The target was the replication protein from Devosia: MTRLEYFRPALINAAATKDAWLRWTIERQWDRYITLSFNEPAKLNRLGDVTESEIASRRDKLKEWDGRMNRCLLGRNWAKLHDYRMFNMYTMEKPRTNPHFHGLVHFFNVDEAERERQAKIFDDRAEDIWKYLVASGDVDVKPVFNELGVANYVGKSITDSLNFENWVPPDEFWRP

The starting design was a 69-residue minibinder: MKTLEELKKEIISLVEKVADTRPNSNKEYRDAGNSLKAKREVDREFIKGMRKLYKELKEAIKAYEEAKK

All structures and effects on binding described here were computed rather than measured, and the predictions may be mistaken.

For the first mutant, R40W+R51Q, the predicted affinity declined steeply. Both arginines sat on the binder's second helix. R40 had hydrogen-bonded to the backbone of target D83 and R85 and lain against F87 and F108, while R51 had rested on target F164 and P169 and formed salt bridges with D171 and E172. The mutant could not be placed reliably on the target. Losing positive charge near acidic residues was a plausible cause, but the two changes could not be judged separately.

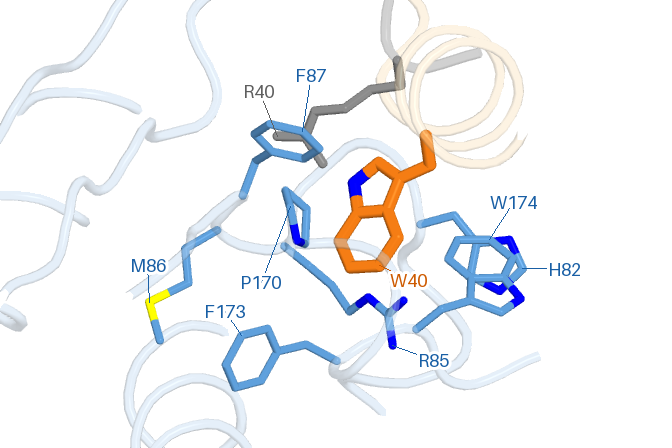
R40W is shown with the old side chain in gray, the new one in orange and target residues, including R85, F87 and W174, in blue. Throughout, dashed lines are the polar contacts of just the one model drawn; the description keeps to bonds found in a majority of the models.

Following R40Y alone, the modelled complex was less stable. The tyrosine still touched target F87 and reached W174, but the hydrogen bonds to the target backbone were gone. On the binder's first helix, R22 and N26 also lost their polar links to target E27. An aromatic ring apparently could not make up for arginine's ability to donate hydrogen bonds to the loop.

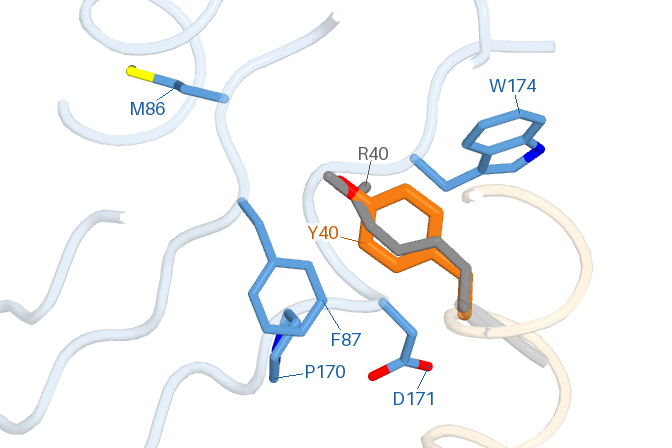
R40Y is shown near target M86, F87 and W174, with the old binder superimposed on the new pose.

Predicted affinity after Y64H stood far below that of the parent sequence. Y64, near the end of the second helix, had lain against target F7 and P9, and with histidine there no dependable binding mode emerged. Phenylalanine and proline both make good partners for an aromatic face, so the smaller, more polar imidazole probably covered this patch poorly.

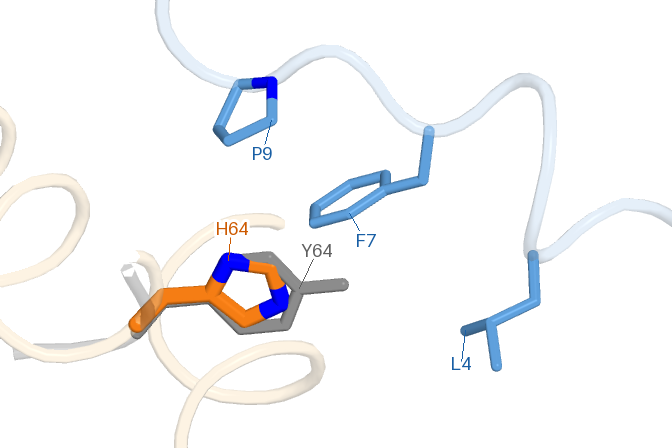
Y64H is superimposed on the earlier design's pose beside target L4, F7 and P9.

In the model, K8W left the binder about as sticky toward the target as before. Early in the first helix, the lysine had leaned on target F7, whereas the tryptophan lay against target L4 and I12. Meanwhile binder I11 lost touch with target F7 and P9, and binder Y64 with F7. The large ring seemed to trade one set of nonpolar contacts for another, and the change was not kept.

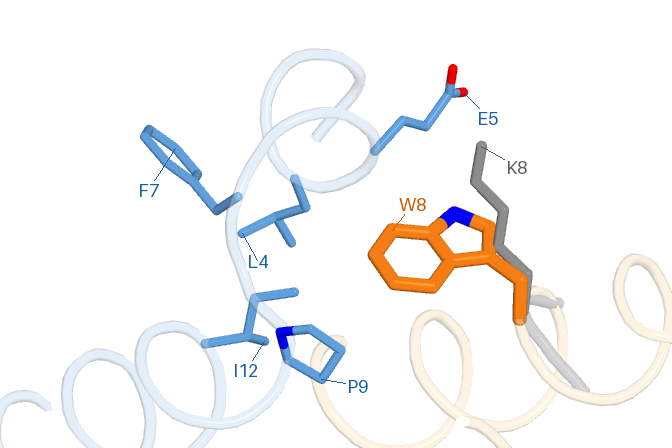
K8W is shown among target L4, F7, P9 and I12.

For the R40E mutant, the computed affinity fell sharply, and no trustworthy complex was found. Glutamate's carboxylate cannot donate the hydrogen bonds that arginine had made to the backbone of target D83 and R85. It would also have brought negative charge close to D83, so the change probably added repulsion as well as removing an anchor.

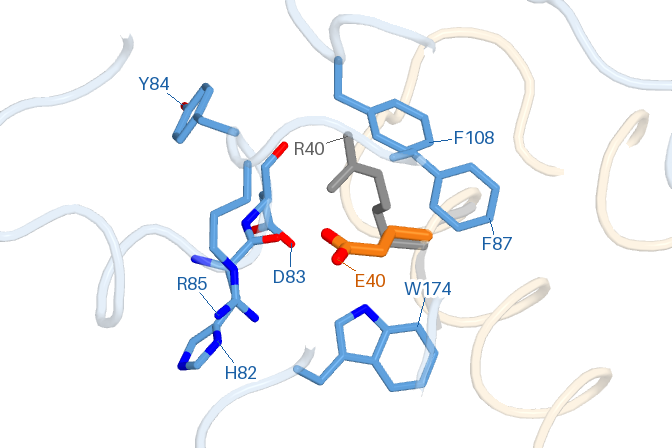
R40E is shown with target D83, R85, F87 and F108.

Following F46A, the complex was predicted to be much less stable. F46, midway along the second helix, had nestled against target W21 and W24, which project from the same side of a helix. The alanine mutant had no well-defined position on the target. A methyl group presumably left these tryptophans with too little hydrophobic surface to rest on.

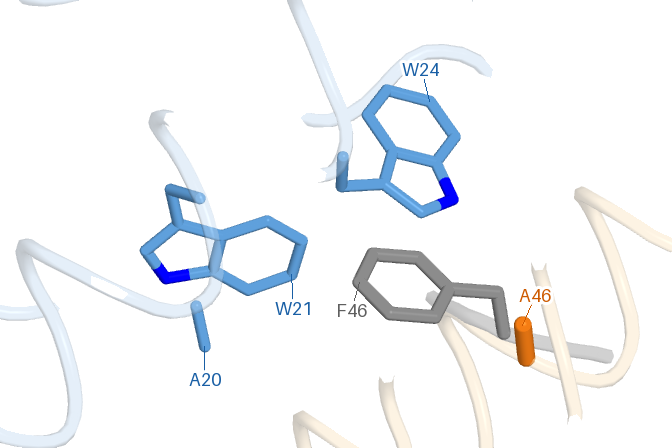
F46A is shown opposite target A20, W21 and W24.

Expected affinity after D43N rose above that of the parent sequence. The aspartate, on the second helix, had sat against target W24, R28 and F87, with a hydrogen bond to W24 and a salt bridge to R28. Asparagine kept the aromatic contacts and hydrogen-bonded to R28 instead, while binder R40 gained a salt bridge to target D171. Shielding a charge from water is costly, so a neutral group of the same size may have suited these aromatic surroundings better. This mutant became the parent sequence.

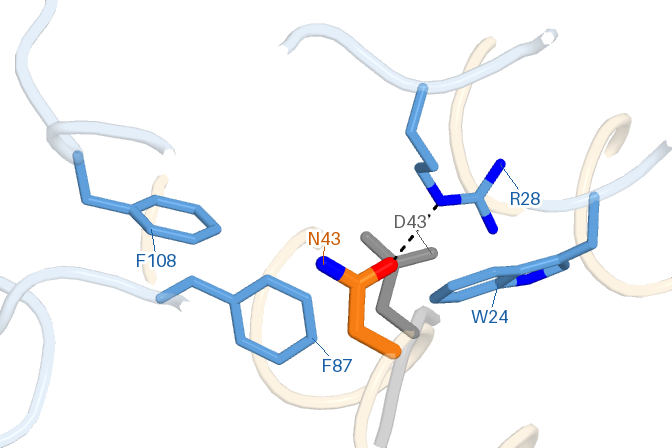
D43N is shown among target W24, R28, F87 and F108.

N26Q+N43Q made the binder far less sticky toward the target in the calculation. Each change lengthened an amide side chain by one carbon. On the first helix, Q26 kept a hydrogen bond to target R28 but lost the one to E27. Q43 still touched target W24 and F87 but no longer bonded to R28, and binder L36 and R40 lost contact with target Y84 and F108, respectively. The extra length may have disturbed a close fit, though either change could have been responsible.

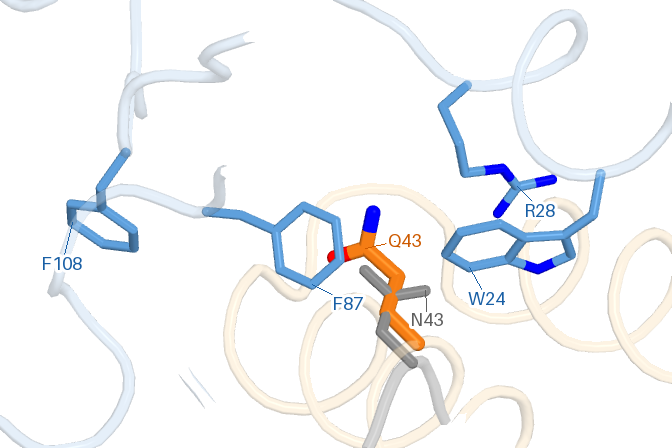
N43Q is shown with target W24, R28, F87 and F108.

For R40H, the predicted affinity declined. In the current parent sequence, R40 had hydrogen-bonded to the backbone of target H82, R85 and M86 and paired with D171. Histidine managed a backbone hydrogen bond to target D83 and touched F108 and W174, but made no salt bridge. Shorter and mostly uncharged, it seemed able to do only part of arginine's job.

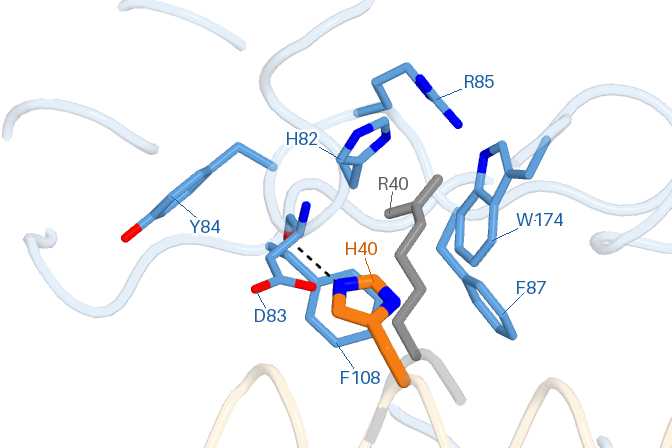
R40H is shown near target H82, D83, R85, F108 and W174.

Following Y29Q+K37H, the computed complex was far less stable. Y29, on the first helix, had lain against target R28, and K37, on the second, against target D83. The mutant's placement was too uncertain to show new contacts. The loss could have come from removing a ring beside an arginine, a positive charge beside an aspartate, or both.

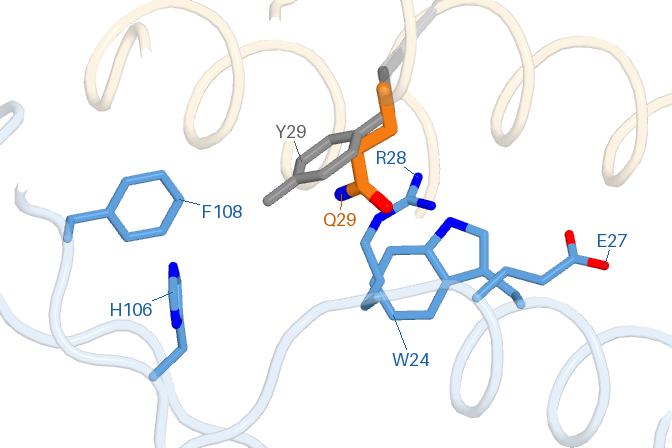
Y29Q is superimposed on the earlier design's pose near target W24, E27 and R28.

Modelled affinity after M50V stood below that of the parent sequence. From the second helix, the methionine had reached target A20 and W21, whereas valine only grazed W21. Hydrophobicity alone was apparently not enough, and the short, branched side chain probably left a gap that the long, flexible one had filled.

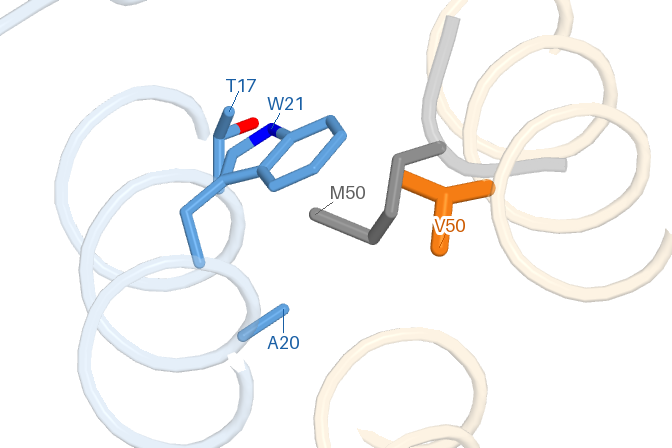
M50V is shown facing target T17, A20 and W21.

N26H was predicted to make the binder stickier toward the target. The asparagine had hydrogen-bonded to target E27 and R28, while histidine simply rested against E27. Elsewhere, binder Y29 gained a hydrogen bond to target Q29, and binder R22 and I47 gained contacts with target E27 and W24, respectively. The contacts at position 26 did not explain the improvement, which may have come from the surrounding residues settling better. The change was carried forward alongside D43N.

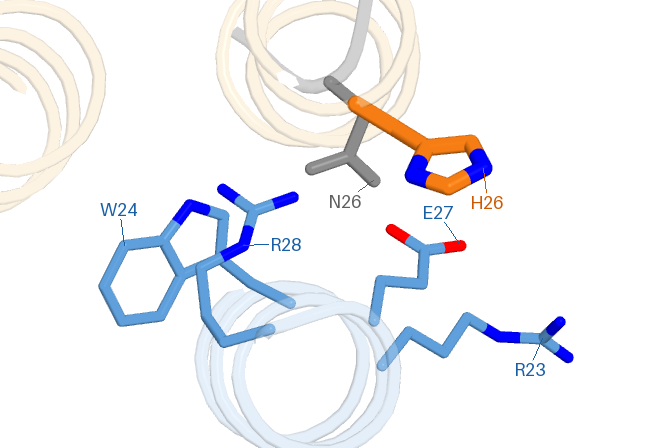
N26H is shown beside target R23, W24, E27 and R28.

For the R40I+R44D mutant, the expected affinity dropped steeply, and no convincing pose remained. Both arginines, a turn apart on the second helix, had formed salt bridges with target D171. R40 had also bonded to the backbone of target H82 and R85, and R44 had touched P176. Isoleucine offered no polar group, and aspartate would likely have been repelled by D171, though their separate effects were unknown.

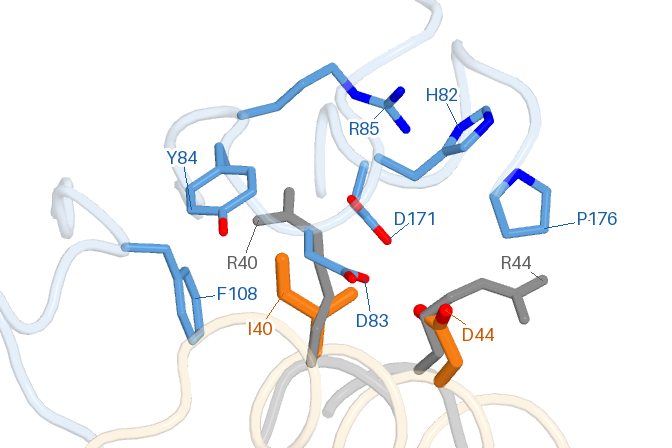
R40I+R44D is superimposed on the earlier design's pose near target H82, D83, R85, D171 and P176.

Following R51K+Y54Q, the predicted complex was more stable. Lysine preserved the salt bridge that R51 had made with target E172. One turn along the second helix, Y54 had lain against target N13, T17 and F164, and glutamine exchanged those contacts for a hydrogen bond to T17. A slimmer polar side chain may have suited the threonine hydroxyl, but neither change was tested alone. Both entered the parent sequence.

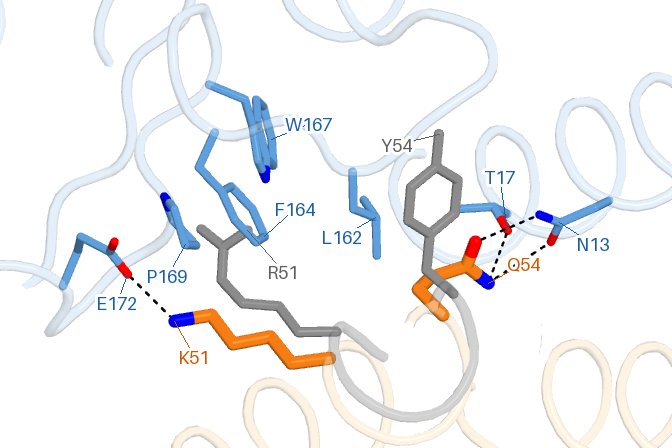
R51K+Y54Q is shown with target N13, T17, F164 and E172.

Computed affinity after N43I stood far below that of the parent sequence. Isoleucine retained the asparagine's contacts with target W24 and F87 and added P170. However, binder I47 lost contact with target W21, binder R44 with P176, and binder Y29 lost its hydrogen bond to target Q29. Despite its aromatic neighbors, this position seemed to need a compact polar group, and a branched hydrophobe may have nudged the helices out of place.

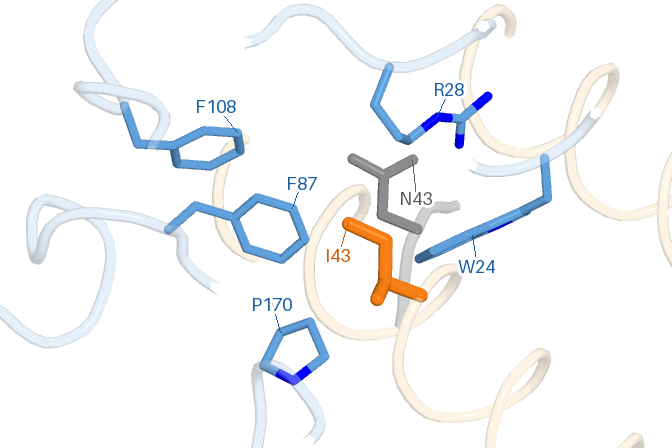
N43I is shown among target W24, R28, F87 and P170.

In the model, R22K rendered the binder much less sticky toward the target. From the first helix, arginine had stretched across target A20, R23, W24 and E27 and formed a salt bridge with E27. Lysine retained only the contact with R23, a neighbor of like charge. New hydrogen bonds from binder S25, H26 and N43 to target E27 or R28 did not compensate. Arginine's reach and flat guanidinium group therefore seemed to matter beyond its charge.

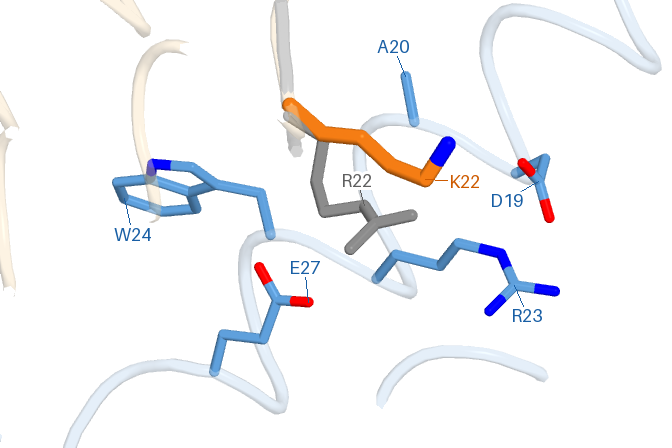
R22K is shown near target A20, R23, W24 and E27.

The best design overall carried N26H+D43N+R51K+Y54Q. It had a confidently modelled interface and was predicted to bind far better than the starting design.

Its sequence was: MKTLEELKKEIISLVEKVADTRPNSHKEYRDAGNSLKAKREVNREFIKGMKKLQKELKEAIKAYEEAKK

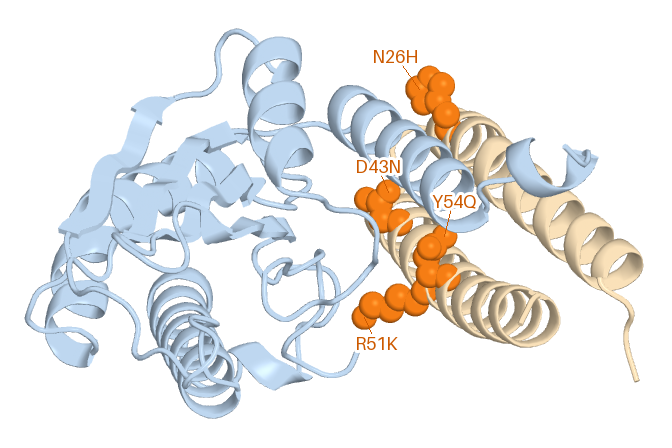
The whole final complex is shown with the target in pale blue, the binder in pale orange and the side chains that differ from the start as orange spheres.

Taken together, the predictions favored a binder that covered the target helix running from P9 to E27 with well-fitted nonpolar side chains. That meant a large aromatic at binder position 46 against target W21 and W24, a long hydrophobe at 50 against A20 and W21, and tyrosine at 64 against F7 and P9. Smaller replacements were disfavored at each, while extra bulk at position 8 brought no clear gain.

Around that core, the predictions favored arginine at binder position 22, reaching target W24 and E27, and at 40, bonding to the backbone around target D83 and R85 and pairing with D171. Lysine at 22, and aromatic or acidic residues at 40, were substitutions to avoid. Position 43 did best with a small neutral amide, and 26 with histidine despite the hydrogen bonds it gave up. On the weaker evidence of paired changes, the models also favored keeping Y29, K37 and R44, with lysine at 51 facing target E172 and glutamine at 54 facing target T17.